# Tuning a minibinder against a DUF6922 protein

The target is a DUF6922 domain-containing protein from the Microgenomates group.

Target sequence: MAIPKFLQSALWSYDLSKLNLQKNKSTIVTQIINYGTKEQLNWLLKTYSAEEIKYIVMAPQRGIWLRETLRHWLTKLDLVLDPLIFESAIRSLDPRPKLNEAYFQRIGLIK

Starting minibinder: MSDEEIFRLLLKMLRLLKKKYPDDPDFMKLYNEIEKSEPKSVEDVAKAAKKVGLEDLFIKRLNEFLKDNPEAARVREKVAILAYFN

Here is the predicted structure of the unmutated complex.
């Protein structure tokens, strides 16, 4: 089944025509959990089983998870994750956004 | 980032979005409700978005910053948790 176009806002760096629901399950689930709207999250819960989602959360892809999002979903699913695996999953954020550099320099987000 | 830093960045992102969408009635309804609430925290902002039923639009707009502004992810994360799971 093709990837619905309304998911594009959570998969902004992906060509949806090249994604497959089964082959790219981990990426799709991870992106929608971390970046999805409520509507997209509802689609996720209808598309994948609770067991598929639990498995992906318990084996998180390295370096791509938002810290509080992963923590929230572990709590929501009543799961406990090895702290080293948890920390390895957490996304490292670039301190150079295009917003207001003077503001970000003042608050220590960029040099 | 501290909660205060997240909140200040959120306010900056909202001002940038206002400049981008000044003629979008749904975005301006969201923006005006937030401004009217005189928010002191991200939670106050998320409550305002929920009051007008525009939390999905809000998240879509915050996601626009993620391509070029990775630190925006922290702000978007906090809003989503408070708006969707509070």
């Amino acid at each position: 089944m093709a990837i619905p176009k309304f998911l594009q806002s959570a998969l902004w760096s992906y060509d949806l025509s090249k994604l497959n629901l089964q082959k790219n399950k981990s990426t799709i689930v991870t992106q929608i959990i971390n970046y999805g709207t409520k509507e997209q999250l509802n689609w996720l819960l209808k598309t994948y089983s609770a067991e598929e989602i639990k498995y992906i959360v318990m084996a998180p892809q390295r370096g791509i998870w938002l810290r509080e999002t992963l923590r929230h979903w572990l709590t929501k699913l009543d799961l406990v994750l090895d702290p080293l695996i948890f920390e390895s999953a957490i996304r490292s954020l670039d301190p150079r956004p295009k917003l207001n550099e003077a503001y970000f320099q003042r608050i220590g987000l960029i040099k | 980032m501290s909660d205060e830093e997240i909140f200040r960045l959120l306010l900056k992102m909202l001002r940038l979005l206002k400049k981008k969408y000044p003629d979008d009635p749904d975005f301006m309804k969201l923006y005006n409700e937030i401004e009217k609430s005189e928010p002191k925290s991200v939670e106050d902002v998320a409550k305002a978005a929920k009051k007008v039923g525009l939390e999905d639009l809000f998240i879509k707009r915050l996601n626009e910053f993620l391509k070029d502004n990775p630190e925006a992810a922290r702000v978007r994360e906090k809003v989503a948790i408070l708006a969707y799971f509070n």

All structures and changes in binding here come from computation, not measurement.

## Candidate 1: L9E

L9E is expected to reduce affinity sharply. The binder's Leu9, in helix 1, only grazes the target's Leu99, yet with glutamate there, no reliable pose emerges. So faint a contact hardly explains the loss; the charge may sit poorly in greasy surroundings or unsettle the binder's fold.

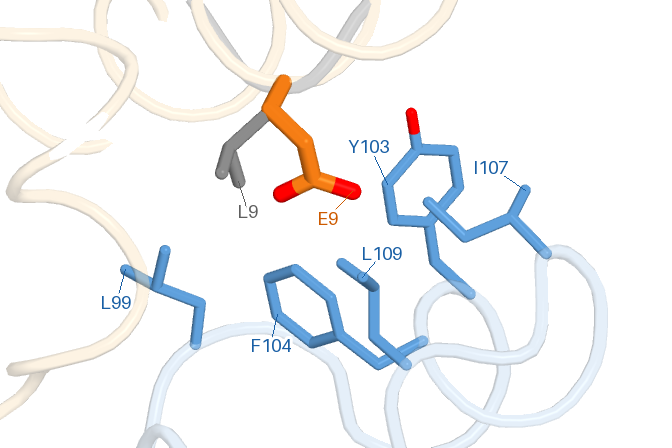
L9E overlaid on the earlier pose, with the old side chain gray, the new one orange, and target residues including Leu99, Tyr103 and Phe104 blue. Throughout, dashed lines are the polar contacts of just the one model drawn; the text follows the consensus of the predictions, so the two can differ.

## Candidate 2: A46V

With A46V, computed binding goes up. Neither alanine nor valine at this helix 3 position keeps steady contact with the target, although the binder's Lys60 now rests against the target's Ser9. Any benefit is probably indirect, perhaps through snugger packing within the binder. This becomes the running best.

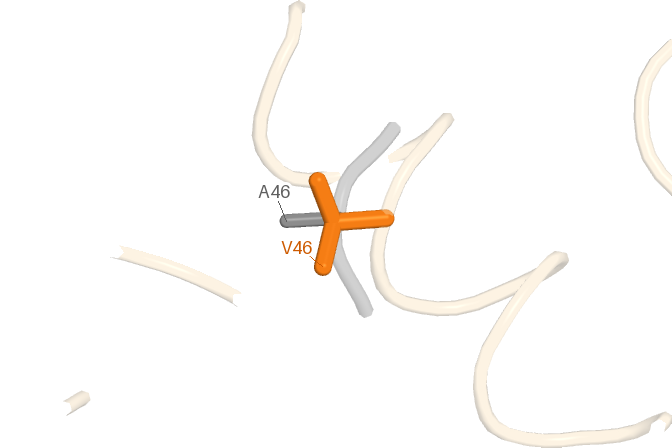
A46V, with no target residue near enough to draw.

## Candidate 3: L66Y

L66Y comes out far behind in the prediction. The binder's Leu66, in helix 4, nestles against the target's Trp12 and Tyr35, while the tyrosine version has no dependable placement. Leucine's compact, nonpolar shape may fit these rings in a way a larger aromatic cannot.

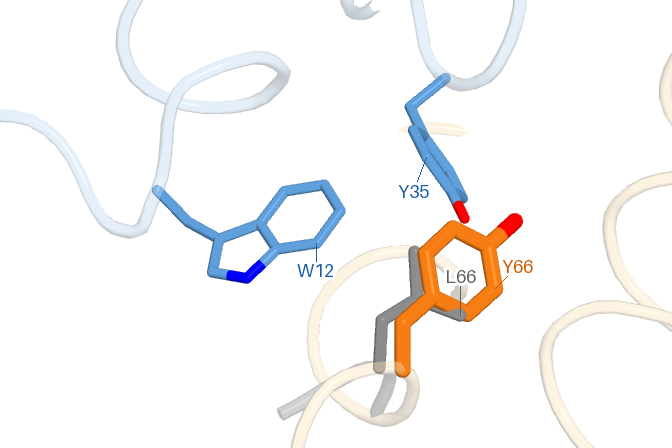
L66Y beside the target's Trp12 and Tyr35.

## Candidate 4: N63D and R76K

Together, N63D and R76K are predicted to diminish binding greatly, leaving the pose uncertain. In the running best, Asn63 in helix 4 hydrogen-bonds to the target's backbone at Ser9 and Tyr35. Arg76, in helix 5, bonds to the backbone of the target's Asn34 and Tyr35 and leans on Tyr35. Aspartate loses asparagine's hydrogen-bond donor, and lysine lacks arginine's broad guanidinium group, so either could be responsible.

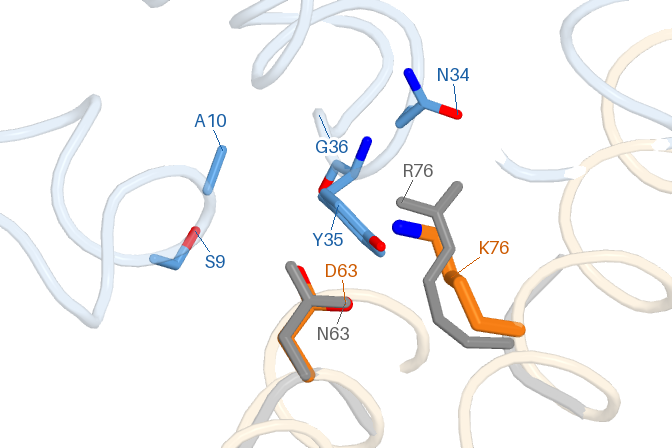
N63D and R76K overlaid on the earlier pose, near the target's Ser9, Asn34 and Tyr35.

## Candidate 5: R76L

Computed binding goes down steeply with R76L, and no convincing complex forms. Leucine can offer hydrophobic contact, but its side chain cannot replace arginine's hydrogen bonds to the target's backbone. This single swap suggests that those bonds help anchor the binder.

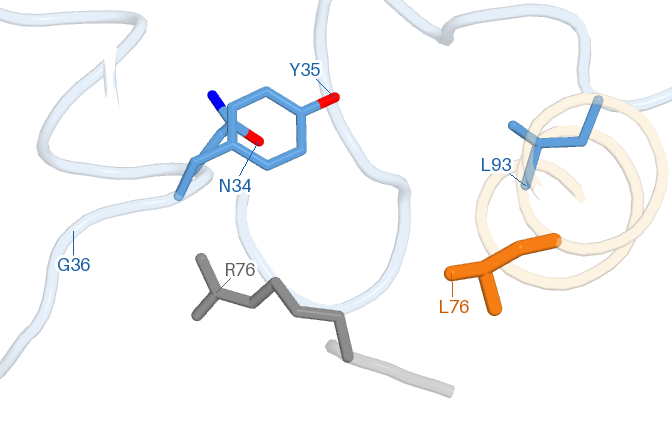
R76L overlaid on the earlier pose, by the target's Asn34, Tyr35 and Gly36.

## Candidate 6: K67Y and R76L

The pairing of K67Y and R76L is expected to reduce affinity substantially. The binder's Lys67, in helix 4, just brushes the target's Trp12. A tyrosine could in principle stack there, but the pose is unresolved. Since R76L is damaging alone, this says little about K67Y beyond its failure to compensate.

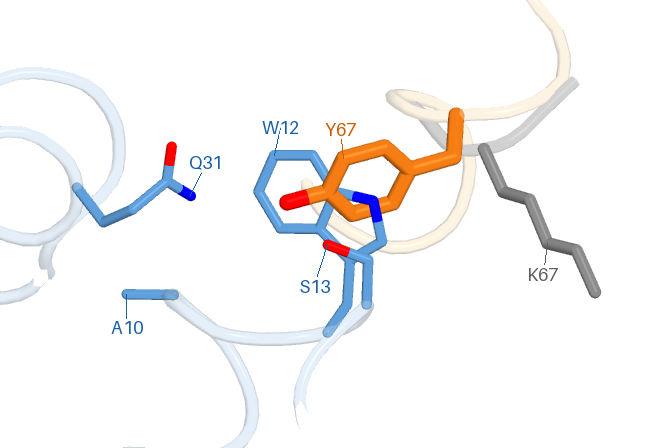
K67Y overlaid on the earlier pose, near the target's Ala10, Trp12 and Ser13.

## Candidate 7: D56S and R76M

D56S with R76M falls far behind in the prediction, without a trustworthy pose. The binder's Asp56, in helix 4, touches the target's Thr37 and Lys38 and bonds to the backbone of Lys38 and Glu39. Serine would remove a like charge near Glu39 but might forfeit those bonds, while methionine cannot reproduce Arg76's. Their effects cannot be separated.

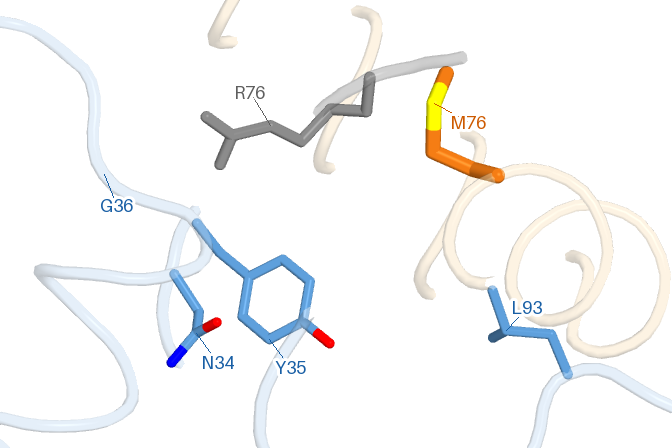
R76M overlaid on the earlier pose, beside the target's Asn34, Tyr35 and Gly36.

## Candidate 8: P70W and R74S

Combining P70W and R74S is predicted to diminish binding severely. The binder's Pro70 and Arg74, both in helix 5, lie against the target's Leu93; after the swaps, no clear docking arrangement remains. Tryptophan may be too bulky, or serine too short to preserve the contact.

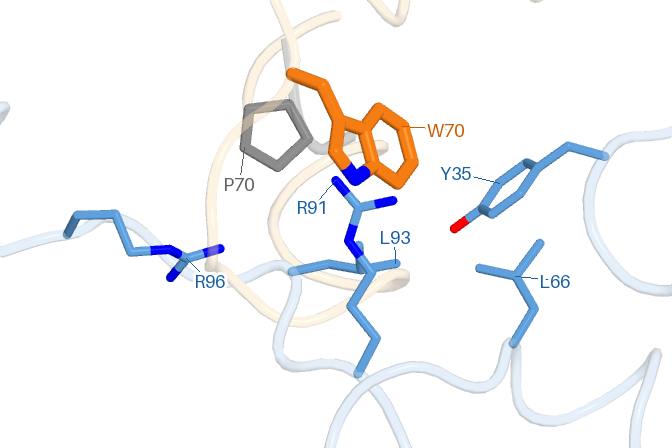
P70W overlaid on the earlier pose, near the target's Arg91, Leu93 and Arg96.

## Candidate 9: L66N and F85H

For L66N plus F85H, computed binding goes down a long way. Asn66 still touches the target's Trp12 and Tyr35. His85, in the binder's tail, keeps phenylalanine's contact with the target's His72 and adds a hydrogen bond to it. However, the pose shifts, and the binder's Lys60 leaves the target's Ser9. A polar amide may be a poor partner for the two rings, though neither swap is isolated.

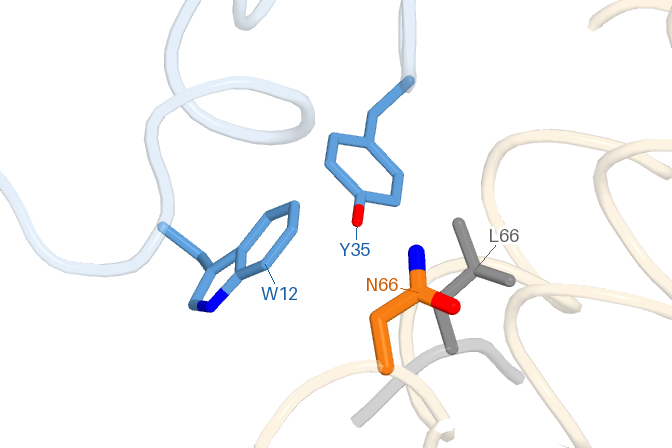
L66N against the target's Trp12 and Tyr35.

## Candidate 10: K60E and F85Y

K60E and F85Y together are expected to enhance affinity. Where Lys60, in helix 4, simply touched the target's Ser9, glutamate also hydrogen-bonds to it and reaches the target's Thr37. Tyr85 retains the packing against the target's His72 and gains a hydrogen bond to its Trp73, plausibly through the added hydroxyl.

The binder's Arg76 gives up its bond to the target's Tyr35 backbone, but the gains apparently outweigh that. The swaps share the credit and join A46V in the running best.

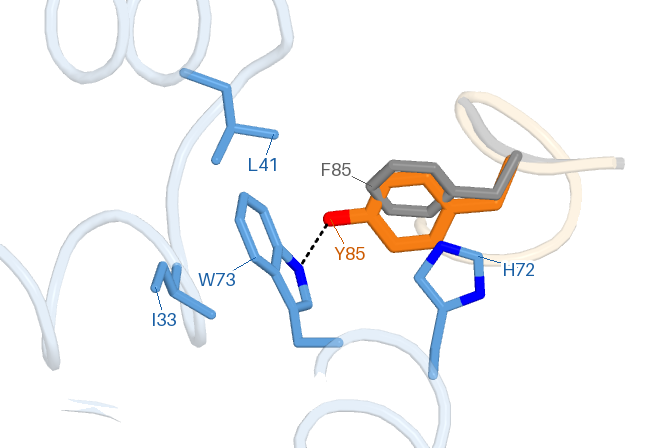
F85Y with the target's Ile33, Leu41, His72 and Trp73.

## Candidate 11: L66R and A80R

In the prediction, L66R with A80R comes out far behind and has no settled pose. One swap puts a charge where leucine met the target's Trp12 and Tyr35. The other replaces Ala80, a small helix 5 residue with no steady target contact, with a long side chain. Either might disturb the fit.

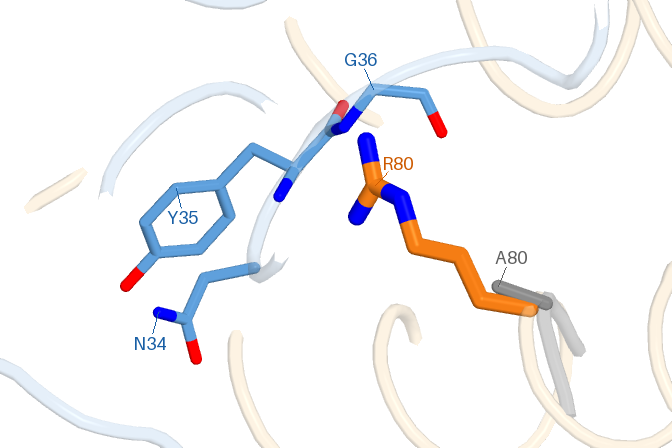
A80R overlaid on the earlier pose, near the target's Asn34, Tyr35 and Gly36.

## Candidate 12: M13I and R76F

A large drop in computed binding follows M13I and R76F, and the binder's placement becomes unclear. Met13, in helix 1, has no lasting target contact. Arg76 now bonds to the target's backbone at Asn34 and Gly36, which a phenyl ring cannot do. That fits the other Arg76 replacements, although M13I may contribute.

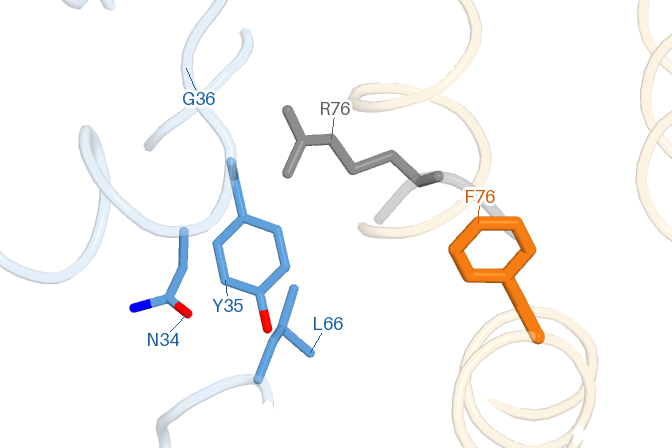
R76F overlaid on the earlier pose, by the target's Asn34, Tyr35 and Gly36.

## Candidate 13: L66R

On its own, L66R is predicted to diminish binding drastically, again with no reliable pose. Arginine can stack on aromatic rings, but here it fails to stand in for leucine against the target's Trp12 and Tyr35. Alongside the tyrosine and asparagine results, this suggests a need for a medium-sized, nonpolar side chain.

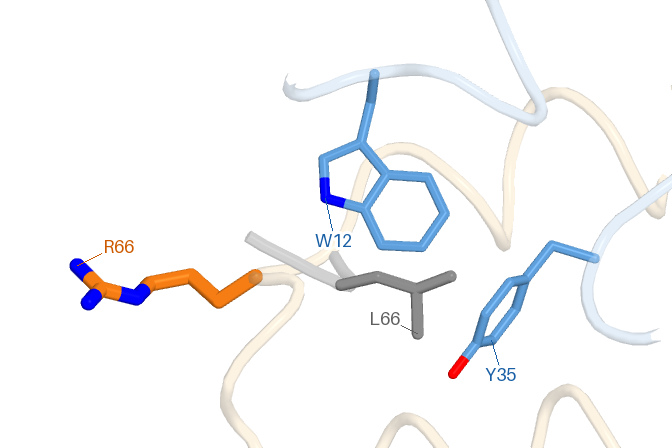
L66R overlaid on the earlier pose, beside the target's Trp12 and Tyr35.

## Candidate 14: A72G and A80R

A72G combined with A80R is expected to reduce affinity considerably. Binder position 72 has no steady target contact either way, though glycine may loosen helix 5. Arg80 bonds to the target's backbone at Ile32, Ile33, Asn34 and Gly36, and Arg76 regains its Tyr35 bond.

Helix 4 appears to pay for this. Ile59 loses contact with the target's Thr37, Glu60 stops packing against its Ser9, and Asn63 loses its bond to the Tyr35 backbone.

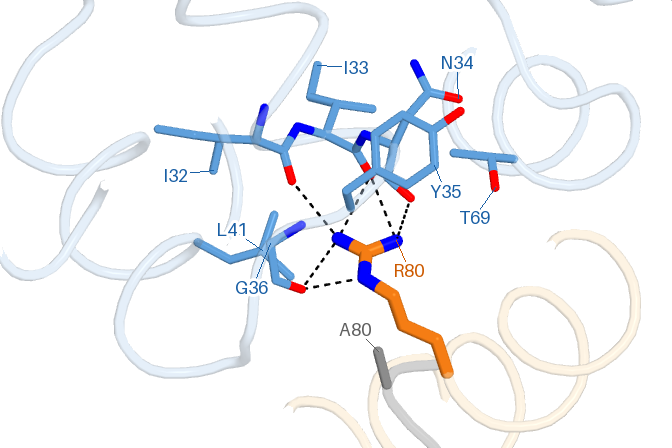
A80R beside the target's stretch from Ile32 to Gly36.

## Candidate 15: R8K and A80R

R8K with A80R lands far behind in the prediction. Binder position 8, in helix 1, holds no steady contact as arginine or lysine. Arg80 makes the same backbone bonds, and Arg76 again recovers its bond to the target's Tyr35. Glu60's packing on the target's Ser9 and Asn63's Tyr35 bond disappear once more, casting suspicion on the shared swap.

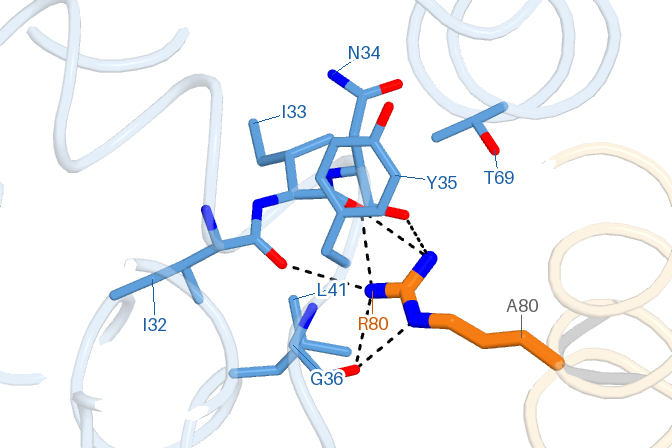
A80R with the old binder overlaid on the new pose, near the target's Ile32 through Gly36.

## Candidate 16: A80R

With A80R alone, computed binding goes down sharply. Unlike alanine, arginine presses on the target's Tyr35 and bonds to its backbone at Ile32, Ile33 and Gly36. Arg76 regains its Tyr35 bond, but Asn63 again loses its own. The added bulk may push helix 4 out of position, and burying a charge could cost more than the new bonds repay.

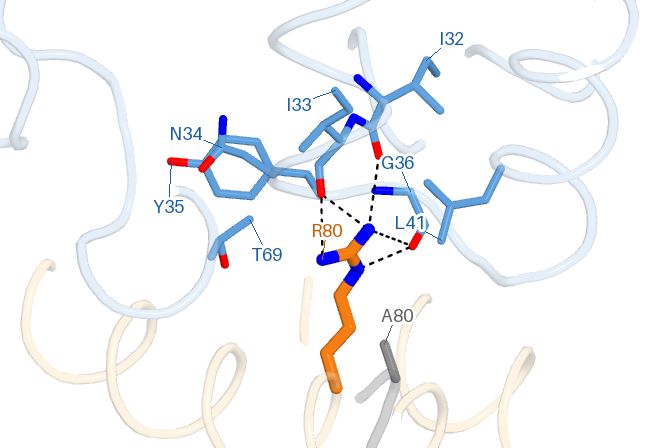
A80R near the target's Ile32, Ile33, Tyr35 and Gly36.

## What this target wants

The best design overall is candidate 10, carrying A46V, K60E and F85Y. It comes out far ahead of the start in the prediction, with a confidently modelled interface.

Final sequence: MSDEEIFRLLLKMLRLLKKKYPDDPDFMKLYNEIEKSEPKSVEDVVKAAKKVGLEDLFIERLNEFLKDNPEAARVREKVAILAYYN

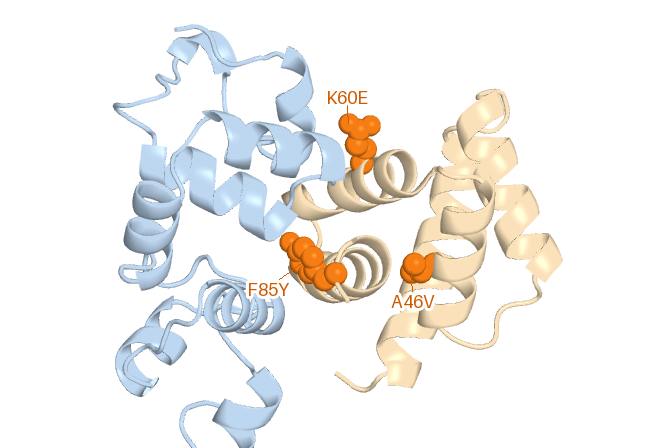
The whole final complex, with the target pale blue, the binder pale orange, and the side chains changed by A46V, K60E and F85Y as orange spheres.

The predictions favor a binder that grips the target's backbone from Asn34 to Glu39, using arginine at 76, asparagine at 63 and aspartate at 56. The evidence is firmest for Arg76, since the others were only changed in pairs. They also favor leucine at 66 against the target's Trp12 and Tyr35, valine at 46 away from the interface, and the combination of Glu60 and Tyr85, which hydrogen-bond to the target's Ser9 and Trp73.

Supporting the modelled interface, the binder's Pro70 and Arg74 cover the target's Leu93. The binder's Ile59, Glu77, Ile81 and Tyr84, all untested, supply packing and polar contacts around the target's Thr37, Lys38, Glu68 and Thr69.

The predictions argue against replacing Arg76, putting bulky or polar groups at binder position 66, or placing glutamate at 9. They also favor alanine over arginine at 80, where extra hydrogen bonds come with the loss of an established one.